The target was a DprA winged helix domain-containing protein from unclassified Acidobacteriota, and the sequence used may be just one domain of it. Its binding site combined helical residues (E18, D21, P30, Q31, R34 and L35) with loop residues (M22, P23, L25 and V27). All structures and binding outcomes described here were computed, and none was measured in an assay.

Target sequence: MIVPGDPIDQDALRVRHEFLDMPGLTVSVPQVARLFGLRSEHACAILETLEREHFLAQTPNGAYHLAPSHFEPSHRPTGS

Starting nanobody (VHH): QVQLQESGGGLVQPGGSLRLSCAASGSISSFDILGWYRQDPGKGRELVALIFSDDSTAYAGSVKGRFTISRDNAKNTVYLEMSSLKPEDTAVYYCNARRVPTRRLGEQFWGQGTQVTVSS

The predicted pose of the binder on its target:
Amino acid sequence: MIVPGDPIDQDALRVRHEFLDMPGLTVSVPQVARLFGLRSEHACAILETLEREHFLAQTPNGAYHLAPSHFEPSHRPTGS
Amino acid sequence: QVQLQESGGGLVQPGGSLRLSCAASGSISSFDILGWYRQDPGKGRELVALIFSDDSTAYAGSVKGRFTISRDNAKNTVYLEMSSLKPEDTAVYYCNARRVPTRRLGEQFWGQGTQVTVSS
């Protein structure tokens, strides 16, 4: 279940931006914490939220990457 | 204050190889994250590769399998080995170094860039 309307976290926006700017980025929770200067618990909470929203997915090893729908160029359903 | 200076760029044919170097004026072992970014004219910088203090790495999908980031702490140098180069890899490549906690303004340093051009 997605929880719409959650307050936008500035740190979550930074995390979103980096995943969008680096297609194929795959990073563990500790790597995210270091990349963004976050405590591990905060990084974990952000990543879980972004996964719940279907923005990110996890590998079997627990690393996070953009969900498959974000690897492709944006396009409209019936044309460009 | 740490200064970063990239070298190794140039003109190469498609399919060719280059090794970029980034020499730091101080110890790179004090940084938590070292990385390479690239920029096309008129566009923002995009992340290419990261290496963390535990030597784990991350890559942009477009370069995974073709590029390798590494470092030599004794030489205070970061490397980007580029192979199977394509015209779309043409860009100015920038070295970046970051220290935690970098959350707000962060302590990060940029080099001045080195041009890589892939063209027949």

Residues are numbered sequentially along each chain, without an antibody numbering scheme. In the starting model, the binder's I33, L50, F52 and V100 lay against the target around Q31, R34 and L35. Binder D54 formed a salt bridge with target R34, while binder S53, S56 and R98 hydrogen-bonded to R34, Q31 and the L35 backbone, respectively. In the framework, L47 and A60 rested on target M22, and G61 made a backbone hydrogen bond with P23. This design was the first running best.

In trial 1, T57I was flagged as lowering predicted affinity. The CDR2 threonine had only grazed target Q31, and the variant could not be placed reliably on the target. Isoleucine keeps threonine's branching but replaces its hydroxyl with hydrocarbon, which may suit this position less well. So faint a contact did not settle the cause.

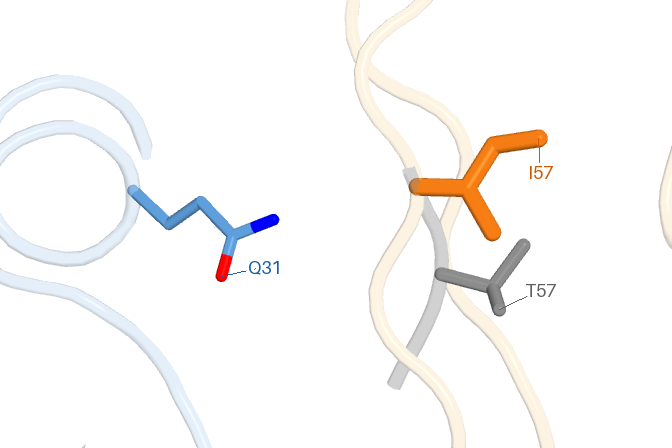
T57I is shown near target Q31, with the old side chain gray, the new one orange and the target's residues blue. Only one of the repeated predictions is pictured each time, with dashes for its possible hydrogen bonds; the description keeps to bonds found in a majority of the models.

For the Y59I/R99T variant of trial 2, binding was expected to be weaker than the running best's. Y59 in CDR2 had brushed target M22, G24 and L25, and R99 in CDR3 had no stable partner. The variant had no dependable binding geometry, and the old contacts did not explain the loss.

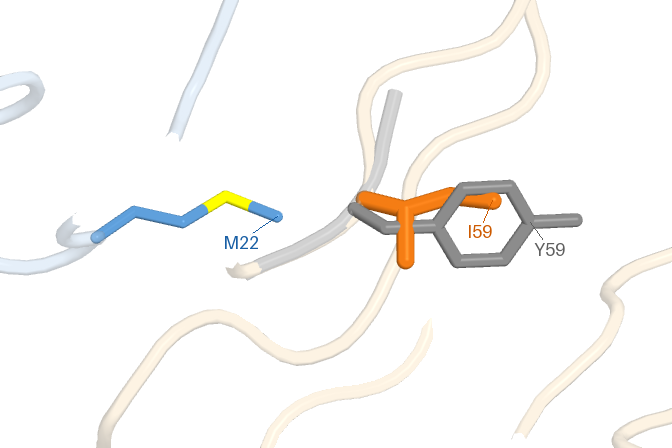
Y59I is shown beside target M22.

In trial 3, I33V/T102Y rendered the binder less potent in the prediction, with no well-defined complex. I33 in CDR1 had packed against target R34 and L35, whereas T102 in CDR3 made no lasting contact. Valine is one carbon smaller and may have loosened that packing, but the bulky new tyrosine could also have contributed.

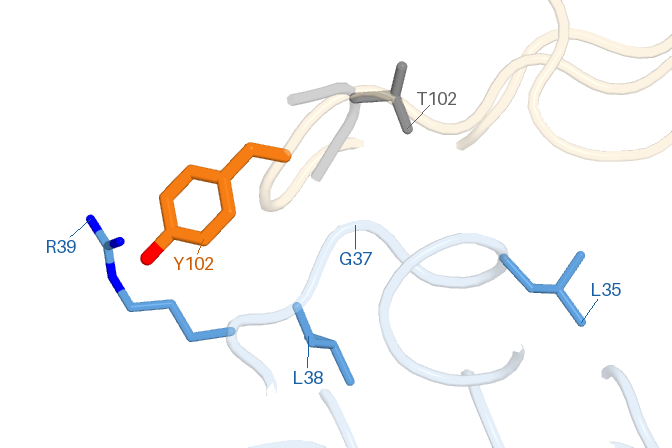
T102Y is shown with target L35, G37, L38 and R39.

In the S56T/A58P variant of trial 4, modelled recognition of the target was poorer than in the running best. In CDR2, S56 had hydrogen-bonded to target Q31, and A58 had lightly touched M22, L25, T26 and V27. Threonine adds a methyl beside the hydroxyl, and proline constrains the backbone and removes its amide hydrogen. Either might explain why the binding mode became uncertain.

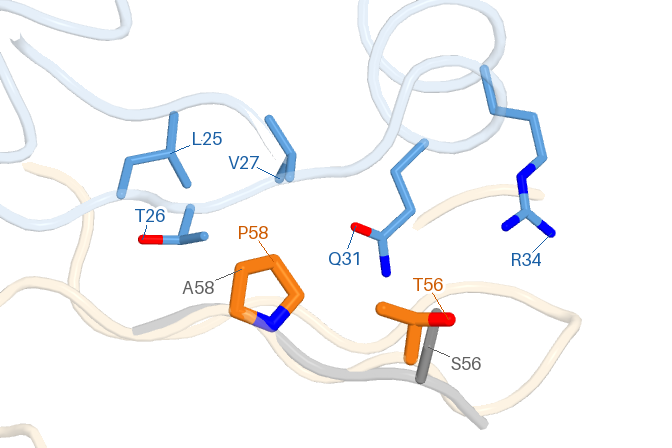
S56T and A58P are shown with target L25, T26, V27, Q31 and R34.

With D54Q/S56T in trial 5, affinity was predicted to decrease sharply, and no reliable complex emerged. Neutral glutamine could not reproduce the salt bridge from D54 in CDR2 to target R34, and the hydrogen bond partner of target Q31 was altered too. The lost charge was a plausible cause, though S56T had now appeared in two weaker variants.

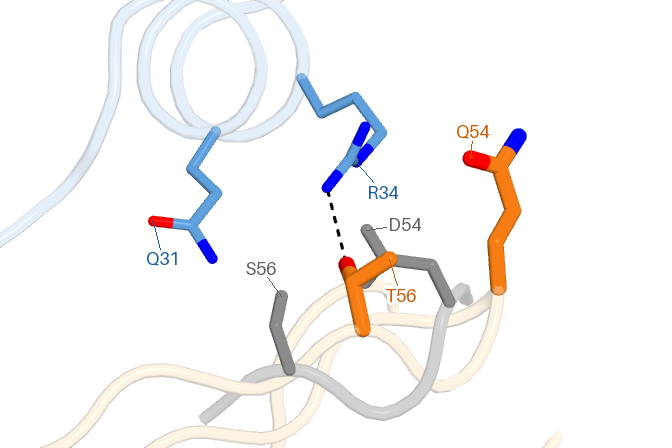
D54Q and S56T are shown with target Q31 and R34.

In trial 6, A58N/R98S was marked down for predicted affinity, and its position on the target was unresolved. Asparagine put a polar amide where A58 had skimmed a largely nonpolar stretch of target loop. Serine was probably too short to reach the target L35 backbone as R98 in CDR3 had. The two effects could not be separated.

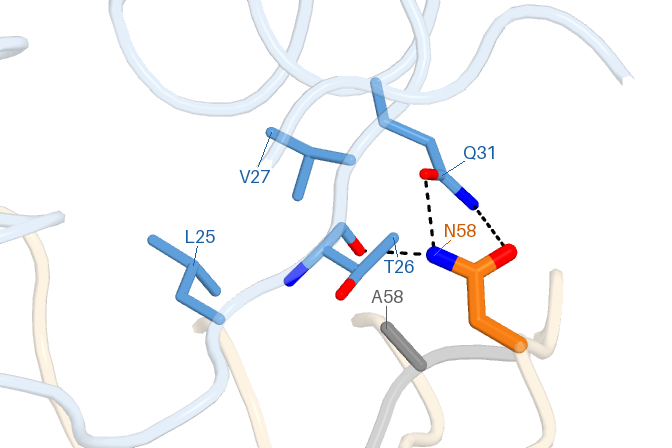
A58N is shown with target L25, T26, V27 and Q31.

For the P101V variant of trial 7, binding was expected to be much weaker than the running best's. P101 had no persistent target contact, yet replacing it left no trustworthy model of the complex. Because proline restricts the backbone, it may have held CDR3 in a shape that presented neighbouring residues to the target.

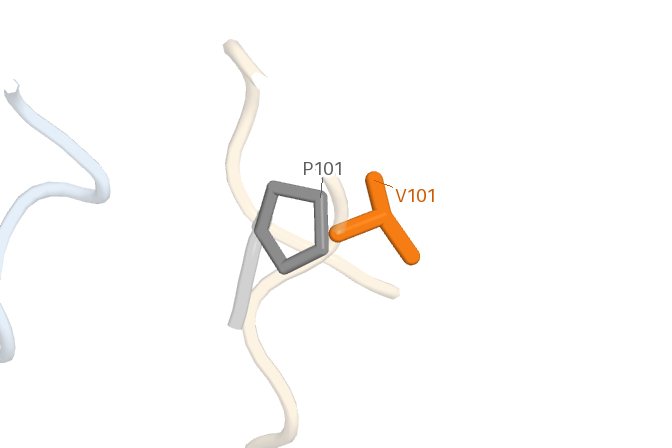
P101V is shown, with no target residue close enough to draw.

In trial 8, F52L/Y59L made the binder far less potent by prediction. Both mutations exchanged a CDR2 aromatic ring for leucine, and the variant found no clear placement. F52 had packed against target Q31 and R34, while Y59 only skirted the loop around M22. The loss of F52's broad face was therefore the likelier cause, although it was not tested alone.

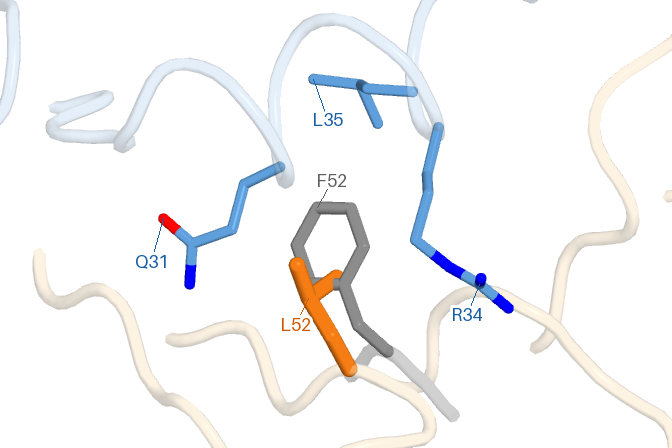
F52L is shown with target Q31, R34 and L35.

In the S53G/Y59F variant of trial 9, computed recognition of the target was about equal to that of the running best. Glycine gave up the hydrogen bond from S53 in CDR2 to target R34, and F59 brushed M22, G24 and L25 just as tyrosine had. Neither hydroxyl seemed essential, unless the two changes offset each other. The starting design remained the running best.

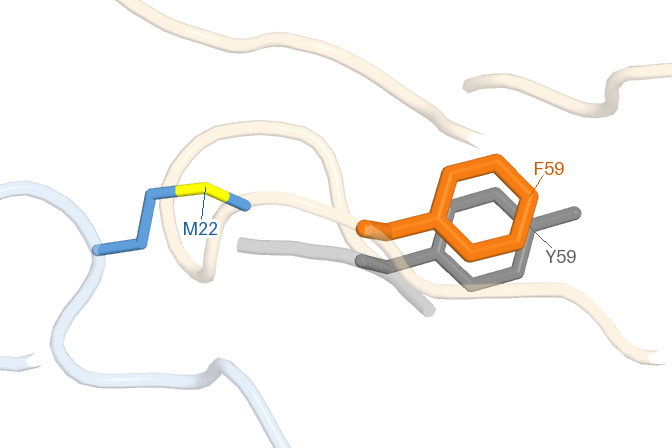
Y59F is shown beside target M22.

With R98M/R99T in trial 10, affinity was predicted to increase. R98 had hydrogen-bonded to the target L35 backbone, whereas M98 packed against R34. Position 99, previously without a stable partner, now hydrogen-bonded to R34 through its backbone. Removing two positive charges may have eased the approach to this arginine, whose hydrocarbon stem also offers a surface for methionine.

The binder shifted on the target as well. I33, L50 and F52 gained packing against target Q31, M22 and V27, respectively, while I33, F52 and S53 lost their contacts with R34. Both mutations were carried forward, and the credit belonged to the pair.

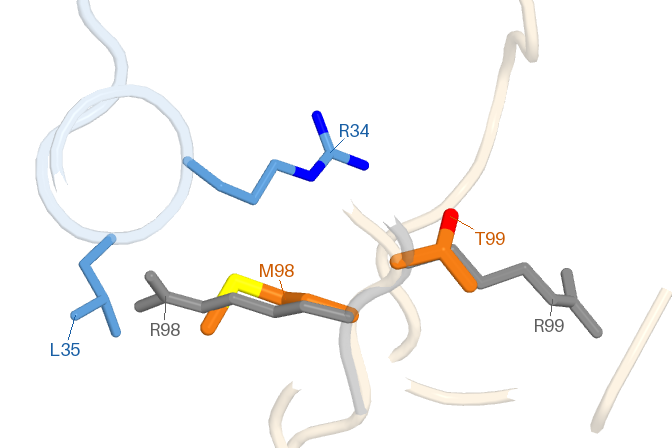
R98M and R99T are shown with target R34 and L35.

In trial 11, D32N/V100I was flagged for a large drop in predicted affinity, with no convincing bound arrangement. D32 in CDR1 had only glanced off target Q31, while V100 in CDR3 had packed against P30, Q31 and R34. One mutation removed a negative charge and the other enlarged a packed side chain, and this trial alone could not apportion the loss.

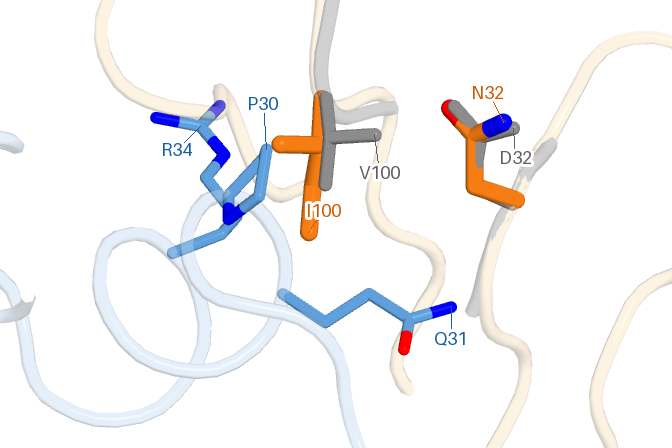
D32N and V100I are shown with target P30, Q31 and R34.

For the L50M variant of trial 12, binding was expected to be far weaker than the running best's. L50 in CDR2 had packed against both M22 and L35 of the target, and with methionine the complex was no longer well defined. Since both side chains are nonpolar, leucine's compact, branched shape probably mattered.

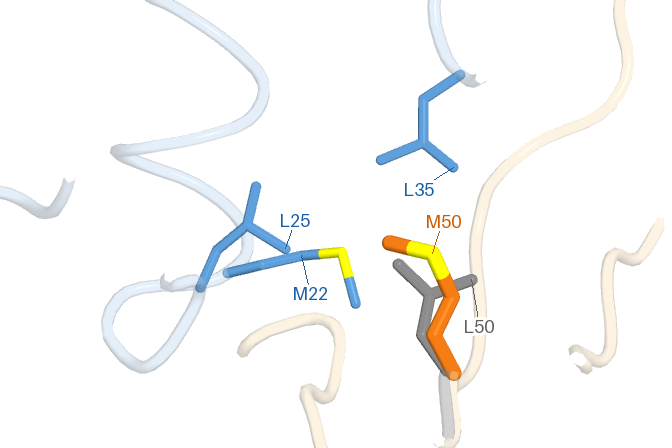
L50M is shown with target M22, L25 and L35.

In trial 13, L50N/Y59F left the binder much less potent in the model and without a reliable position. Asparagine brought a polar group to the nonpolar contact with target M22 and L35, while Y59 had merely grazed D21, M22 and P23. Y59F had been tolerated alongside S53G, so suspicion fell on the second replacement of L50.

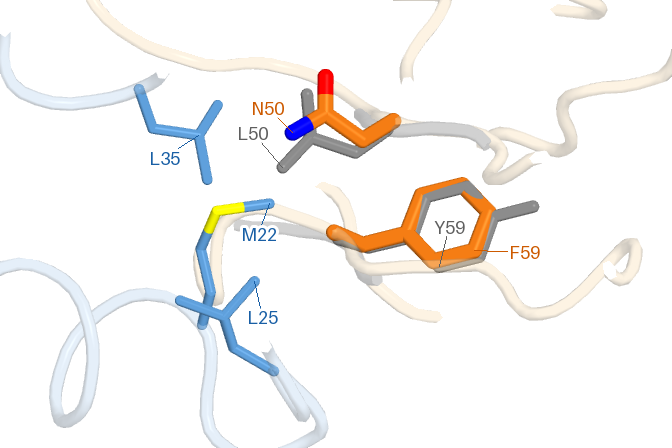
L50N and Y59F are shown with target M22, L25 and L35.

In the V100I variant of trial 14, predicted recognition of the target was improved over the running best. Isoleucine kept valine's packing against target P30, Q31 and R34, and binder I33 regained its contact with R34. The extra carbon probably filled the space more snugly, and V100I was carried forward. The result also implicated D32N in the loss in trial 11, although D32's slight contact did not explain why.

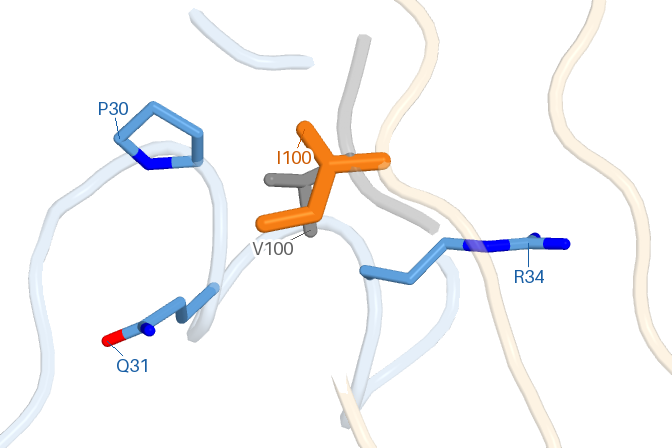
V100I is shown with target P30, Q31 and R34.

With F52V/P101N in trial 15, affinity was predicted to fall steeply, and the binding mode was unresolved. F52 had spanned target V27 and Q31, a reach that valine probably lacked. P101 had barely met R34, but asparagine removed its backbone constraint. Both positions had featured in earlier large losses, so either mutation could have been responsible.

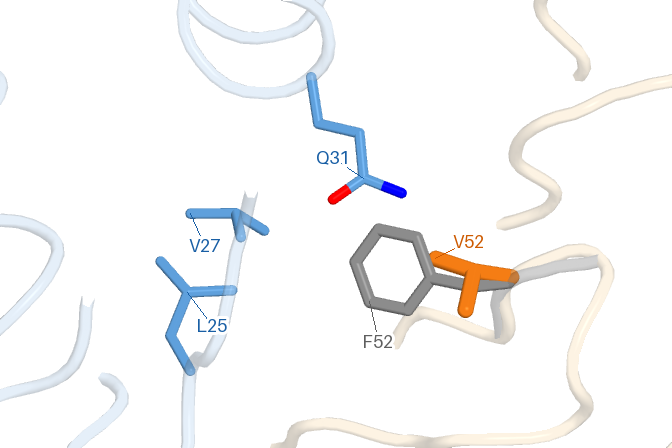
F52V is shown with target L25, V27 and Q31.

In trial 16, Y59I/R104G was flagged as raising predicted affinity. Y59 had brushed target D21, M22 and P23, whereas I59 brushed only M22, and binder L50 lost its packing on M22. Position 104 in CDR3 had no stable contact before or after, so the contacts did not explain the gain. Both mutations were carried forward. Y59I and R99T, unfavorable together in trial 2, now shared the running best, suggesting that their effects depended on the surrounding sequence.

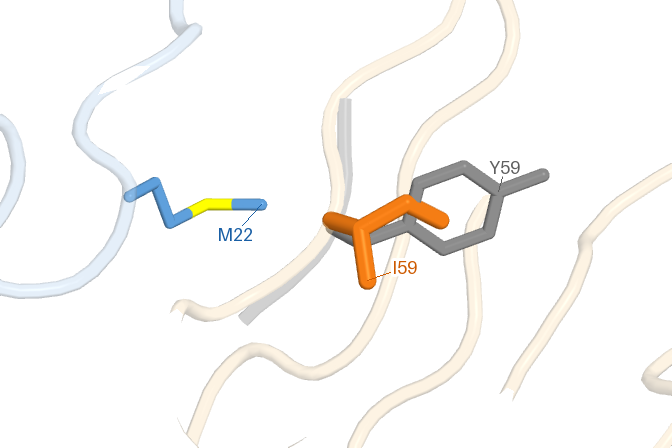
Y59I is shown next to target M22.

For the I59Y/I100Y variant of trial 17, binding was expected to be much weaker than the running best's, and no dependable complex was found. Tyrosine at 59, near target M22, had been present in every earlier running best. The stronger suspect was thus Y100, whose ring may have been too large for the space that isoleucine filled against target P30, Q31 and R34.

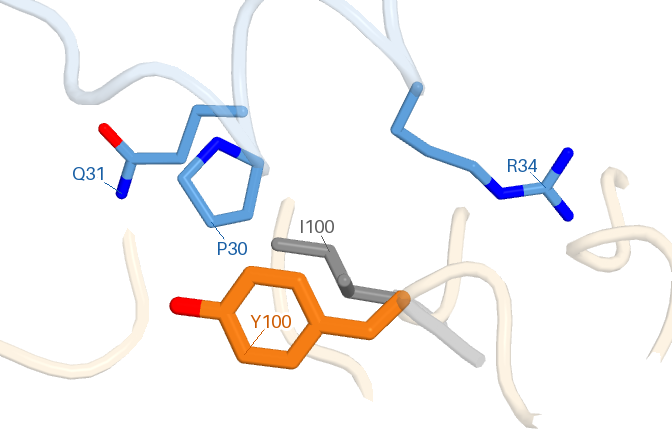
I100Y is shown with target P30, Q31 and R34.

In trial 18, F52R/M98G rendered the binder far less potent by prediction, with its placement uncertain. Arginine put a flexible, charged chain where F52 had packed against target V27 and Q31, and glycine removed the side chain that had lain against R34. Two packing contacts were altered at once, so neither could be blamed alone.

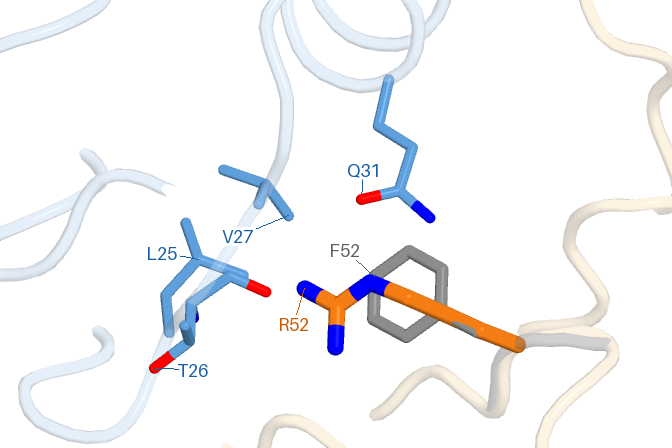
F52R is shown with target L25, T26, V27 and Q31.

The best design overall came from trial 16 and carried Y59I/R98M/R99T/V100I/R104G. It was predicted to bind far better than the starting design, and its interface was modelled with confidence.

Final sequence: QVQLQESGGGLVQPGGSLRLSCAASGSISSFDILGWYRQDPGKGRELVALIFSDDSTAIAGSVKGRFTISRDNAKNTVYLEMSSLKPEDTAVYYCNAMTIPTRGLGEQFWGQGTQVTVSS

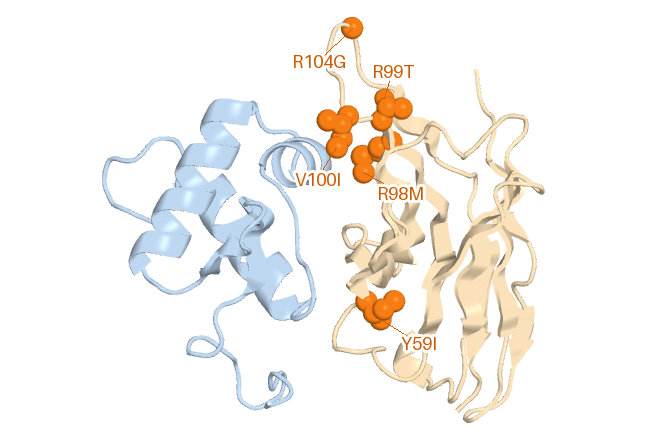
The final complex is shown with the target pale blue, the binder pale orange and the side chains that differ from the start as orange spheres.

The predictions favored a binder that surrounded target R34 with nonpolar side chains and backbone hydrogen bonds. Binder I33, M98 and I100 supplied the packing, and the backbones of T99 and E107 supplied the bonds. Position 100, which also covered target P30 and Q31, did best with isoleucine. Target L35 was met by the branched side chains of I33 and L50, and V27 and Q31 by the aromatic ring of F52. At the other end of the site, binder L47 packed against E18 and M22, A58 rested on L25, and G61 made a backbone hydrogen bond with D21.

The clearest changes to avoid were replacing the binder's L50, even with methionine, replacing P101, and neutralizing D32 to asparagine. Evidence from paired mutations also argued against a nonaromatic residue at 52, tyrosine at 100, and serine or glycine at 98. Overall, the predictions favored closely fitting nonpolar side chains and fewer arginines in CDR3, with the loop's proline left in place.